# A minibinder for an Oscillospiraceae phosphoesterase

The target was a phosphoesterase from an Oscillospiraceae bacterium, possibly a single domain of it.

Target sequence: MKILIFSDSHRQFAPLMKAMEKEAMVDWIIHAGDVCQDVEDLGIMYPAVQIDAVKGNNDFLNHDFPDERFFELGGVKIFLTHGHNYGVKYSYSKVWQVAREKGADICIFGHTHKAYQEKMGEVELFNPGSAMRSYGVLEIDDNEYTLKLCEL

Starting binder: MARRRRPFEFFFGDPDLARRRIRRFFRRHGLDPYARFLREELEETDDPEEAEYYRFVLDVERED

All structures and binding effects described here, however plausible, were computed rather than measured.

## F25→H + R28→N

With F25→H + R28→N, computed binding went down sharply from that of the start, the initial working design. In the binder's second helix, F25 had rested against target F13, D41, I44 and M45, while R28 had lain along target Q37 and formed a salt bridge with D41. The variant had no reliable pose, perhaps because it gave up both a nonpolar ring and a charge pair.

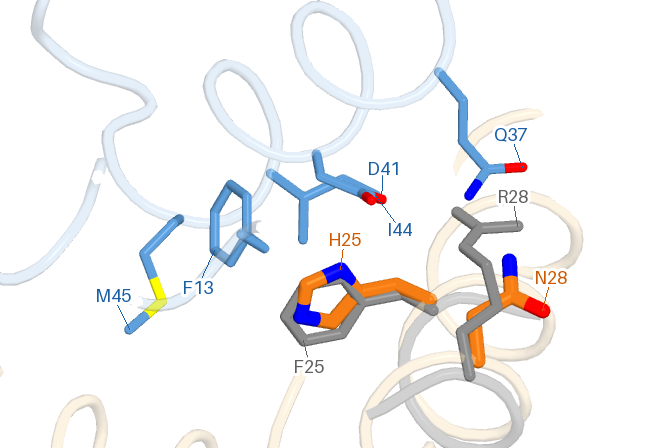
F25→H + R28→N near target F13, Q37, D41, I44 and M45, with old side chains gray, new ones orange and target residues blue. Only one of the repeated predictions is pictured each time, with dashes for its possible hydrogen bonds; some don't hold up in repeat predictions, and the text doesn't count them.

## R28→N + Y53→D

R28→N + Y53→D ranked lower than the working design. N28 lost the salt bridge and only grazed target Q37. In the fourth helix, Y53 had hydrogen-bonded to the backbone of target I44 and leaned on P47; the short, charged aspartate hardly reached that proline. The binder shifted but still docked, hinting that R28→N alone had not caused the previous loss of pose.

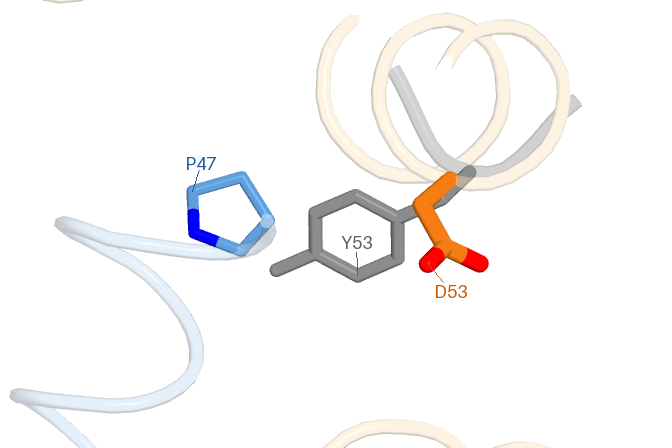
Y53→D beside target P47, with the old binder laid onto the new pose.

## I22→S + R28→E

The variant I22→S + R28→E was expected to be a much weaker binder, and could not be placed with confidence. Serine removed most of the second-helix side chain that had covered target I44. Glutamate put a negative charge where arginine had paired with target D41, a likely source of repulsion.

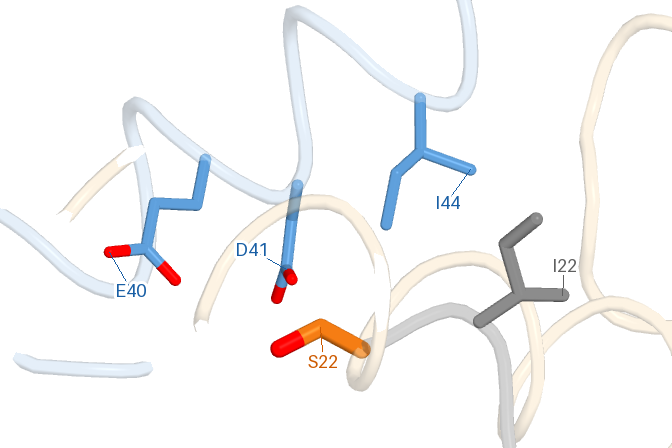
I22→S near target E40, D41 and I44, with the variant laid onto the earlier pose.

## R3→W + I22→W

R3→W + I22→W scored far below the working design and yielded no dependable pose. Binder R3, in the N-terminal loop, had no lasting contact to lose, so suspicion fell on position 22, where tryptophan may have been too bulky against target I44.

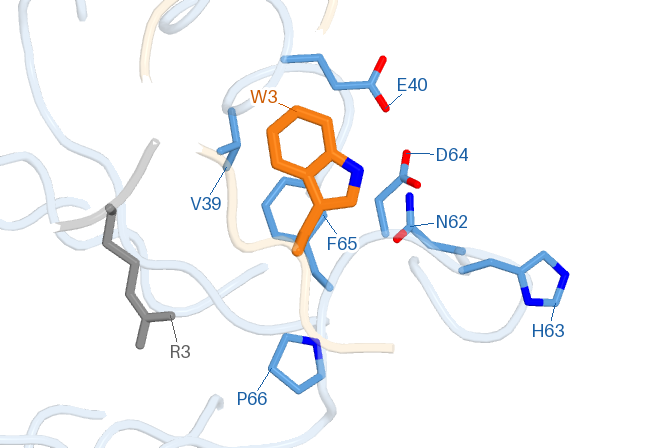
R3→W near target E40, H63, D64 and F65, with the variant laid onto the earlier pose.

## R4→N + R6→I + Y53→I

Together, R4→N + R6→I + Y53→I were computed to be unfavorable. The two loop positions, previously almost unengaged, found partners: N4 hydrogen-bonded to target R69 and met F71, and I6 met target I51. But I53, though still on target P47, could not make tyrosine's hydrogen bond. The pose moved, separating binder Y34 from target F13 and binder L38 from target M45. The new loop contacts apparently did not repay these losses.

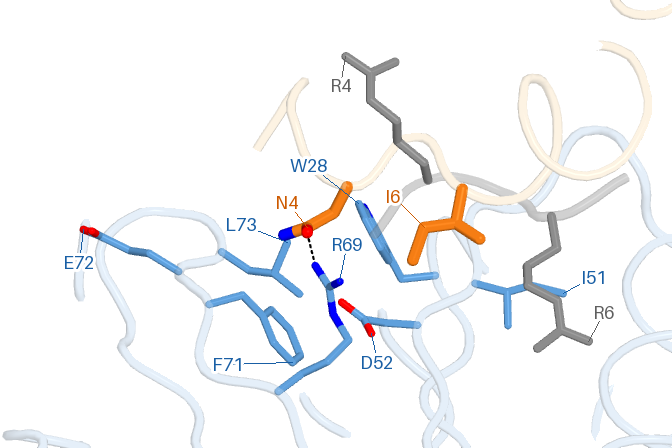
R4→N + R6→I near target I51, R69 and F71, with the old binder laid onto the new pose.

## F8→I + F25→R

Computed binding fell steeply with F8→I + F25→R, and no pose was convincing. In the first helix, F8 had touched target P47. Arginine at binder position 25 might have paired with target D41, but its charge probably suited the neighboring F13, I44 and M45 poorly.

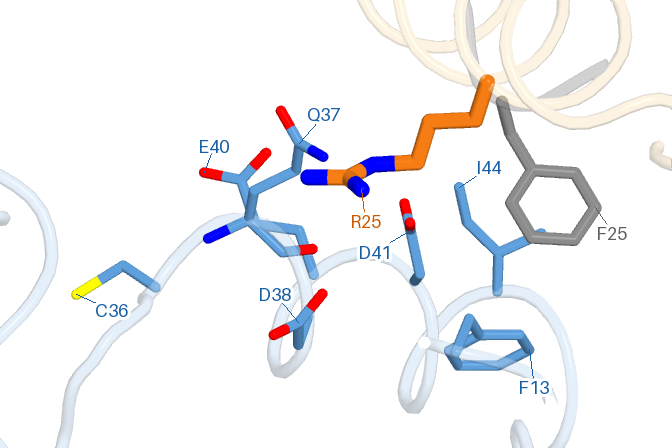
F25→R near target F13, E40, D41 and I44, with the variant laid onto the earlier pose.

## F25→R + Y53→V

F25→R + Y53→V also ranked far lower, with its placement uncertain. Valine had neither the reach nor the hydroxyl that binder Y53 had used at target I44 and P47. Since other small residues there had still allowed docking, the loss of F25 seemed the more damaging mutation.

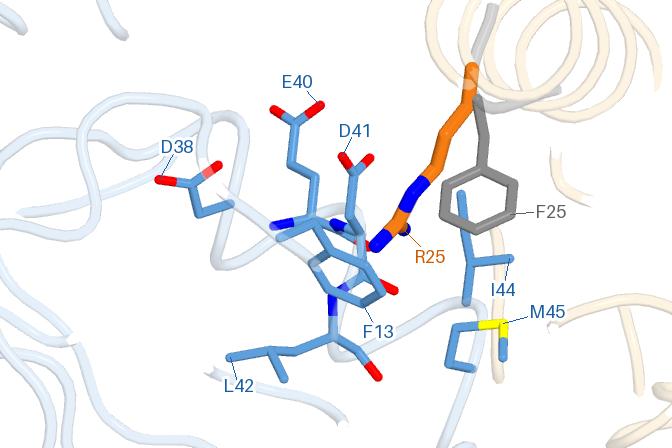
F25→R near target F13, D41, I44 and M45, with the variant laid onto the earlier pose.

## A2→G + R6→Q + F25→L

A2→G + R6→Q + F25→L was expected to be a far weaker binder and lacked a credible pose. Neither loop residue had held the target steadily, which pointed again to binder position 25. Leucine was nonpolar but lacked a broad, flat ring, suggesting that shape mattered as well as hydrophobicity.

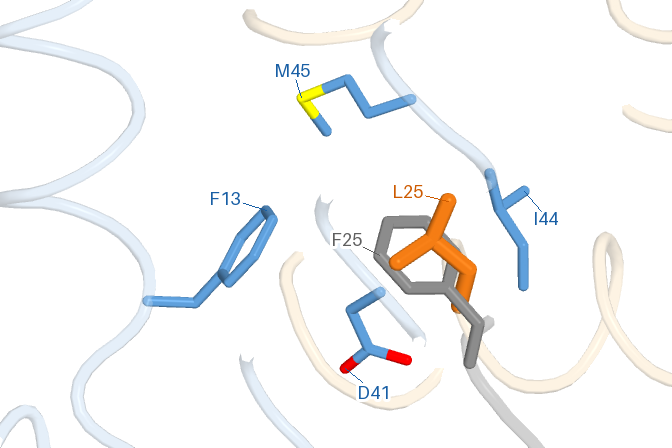
F25→L beside target F13, D41, I44 and M45.

## H29→N + E50→V + Y53→W

With H29→N + E50→V + Y53→W, computed binding went up, and the variant became the working design. W53 kept the hydrogen bond to the backbone of target I44 and the contact with P47, while its larger ring also lay against I44. Nearby, V50 settled on target A48, which glutamate had only brushed.

In the second helix, N29 largely gave up histidine's contact with target F13 and lost its hydrogen bond to D41. Elsewhere, binder R24 gained target Q37 and binder V57 gained I44, while F25 left I44. Fuller nonpolar coverage by the fourth helix plausibly outweighed the losses, though no mutation was tested alone.

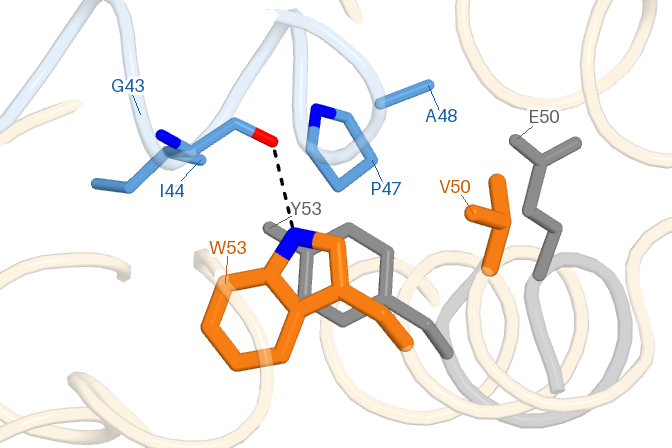
Y53→W + E50→V beside target G43, I44, P47 and A48.

## F11→V + F25→H

F11→V + F25→H scored well below the new working design. In the binder's first helix, valine lost the contacts F11 had made with target G43 and I44. H25 retained phenylalanine's partners, touched target I44 and even hydrogen-bonded to D41. Those contacts did not account for so large a drop; partly burying a polar ring may have been costly.

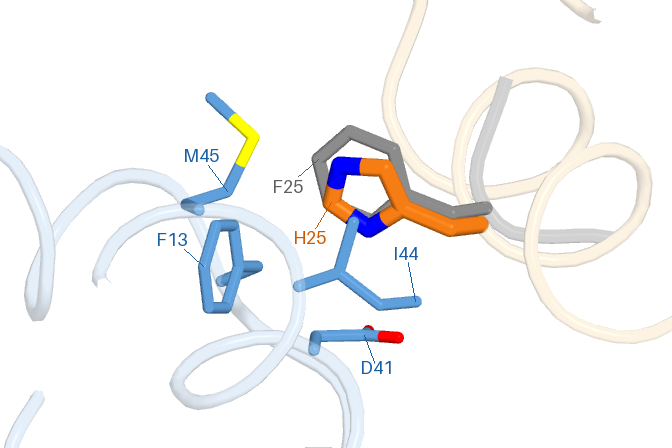
F25→H beside target F13, D41, I44 and M45.

## P7→G + W53→Y

The pair P7→G + W53→Y was computed to be strongly unfavorable. The restored tyrosine made the same kinds of contact as tryptophan, and G7 replaced proline's packing on target P47 with a backbone hydrogen bond. Across the interface, binder R24 lost its salt bridge to target E40. A smaller ring or a more flexible first helix could have contributed, but the contacts left the cause unclear.

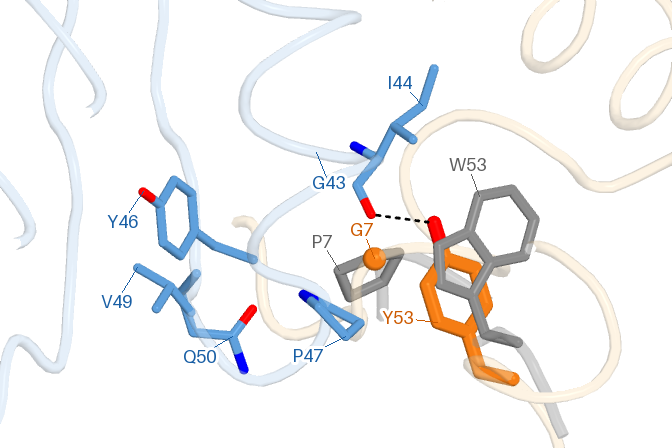
W53→Y + P7→G near target G43, I44, Y46 and P47.

## F25→L + V50→W

F25→L + V50→W ranked much lower, and no trustworthy pose emerged. Leucine again removed the binder's ring from target F13, D41 and M45. Tryptophan may also have crowded target A48, where the compact valine had fitted.

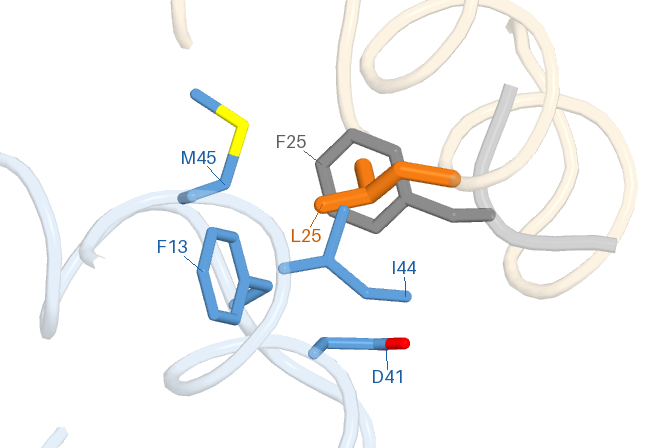
F25→L beside target F13, D41, I44 and M45.

## R24→K + Y34→S

Computed binding went down with R24→K + Y34→S, as both positions lost steady contact. Lysine kept the charge of binder R24 but reproduced neither its salt bridge to target E40 nor its packing on Q37. In the third helix, serine was too small to span target F13, M17 and M45 as tyrosine had.

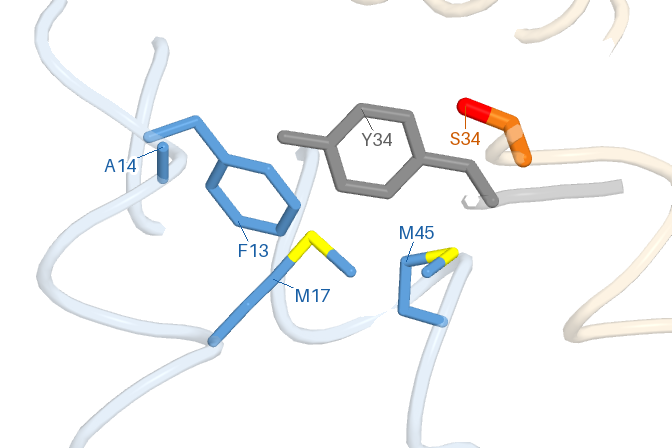
Y34→S near target F13, A14, M17 and M45.

## F11→Y + L38→M

F11→Y + L38→M was expected to be a stronger binder and was carried forward. Binder Y11 no longer held target G43 and I44, so that contact appeared dispensable. M38, in the third helix, stayed on target M45 as leucine had. The benefit may have come from small adjustments elsewhere: binder F25 regained target I44, R28 regained target Q37, and P33 reached target M17.

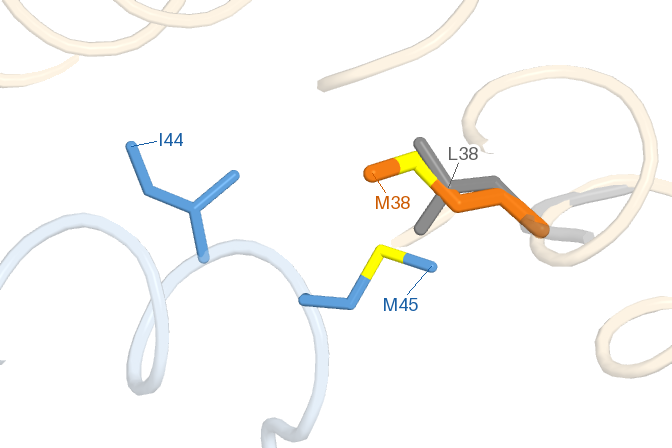
L38→M beside target I44 and M45.

## R28→T + M38→I

R28→T + M38→I scored above the working design and replaced it. By then, binder R28 no longer paired with target D41. It hydrogen-bonded to the backbone of target R11, close to that residue's own positive charge. Threonine gave up the bond and merely skimmed target Q37, but probably relieved the repulsion. I38 maintained the nonpolar contact with target M45, although binder F25 slipped off I44 again.

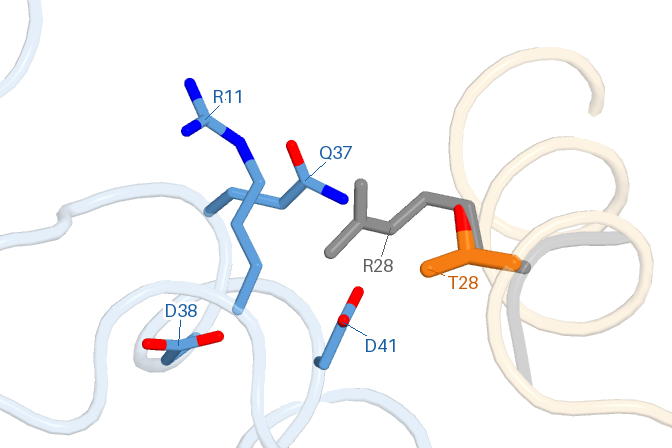
R28→T near target R11, Q37, D38 and D41.

## N29→L + F37→M

N29→L + F37→M was computed to be highly unfavorable. L29 sat more firmly on target F13 than asparagine had. However, binder F37, in the third helix, had bridged target M17, M45 and Y46, and methionine kept only M17. Binder P33 also lost its contact there. The missing aromatic surface probably cost more than leucine added.

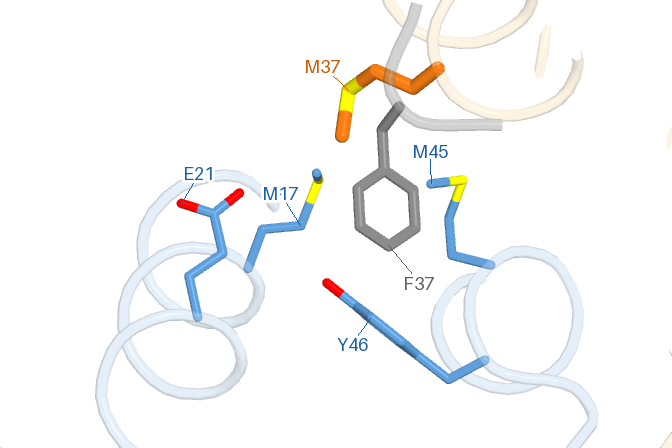
F37→M near target M17, E21, M45 and Y46.

## What the predictions favor

The best design was the one reached with R28→T + M38→I. It differed from the start by F11→Y + R28→T + H29→N + L38→I + E50→V + Y53→W, ranked far higher, and had a confidently modelled interface.

Final binder: MARRRRPFEFYFGDPDLARRRIRRFFRTNGLDPYARFIREELEETDDPEVAEWYRFVLDVERED

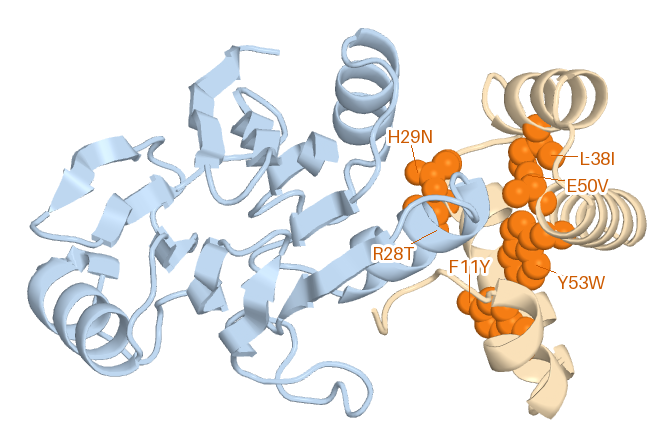
The final complex, with the target pale blue, the binder pale orange and side chains that differ from the start as orange spheres.

The predictions favored aromatic cover for the target's nonpolar patch of F13, M17, M45 and Y46, supplied by binder F25, Y34 and F37. Every variant that replaced one of these ranked lower, though always alongside other mutations. Binder position 38 accepted leucine, methionine or isoleucine against target M45.

Around target I44 and P47, they favored medium-sized nonpolar residues, binder I22, V50 and V57, together with rings able to hydrogen-bond to the target backbone: W53 to I44 and Y54 to M45. At the acidic rim, binder R21 and R24 paired with target E40, D41 and D64, while position 28 ultimately did best as a small, neutral residue.

The changes to avoid, by these predictions, were histidine, arginine or leucine at binder position 25, very small or very bulky residues at 22, short side chains at 53, and probably positive charge beside target R11. Extra loop contacts or an added hydrogen bond did not rescue variants that disturbed the aromatic contacts at the center.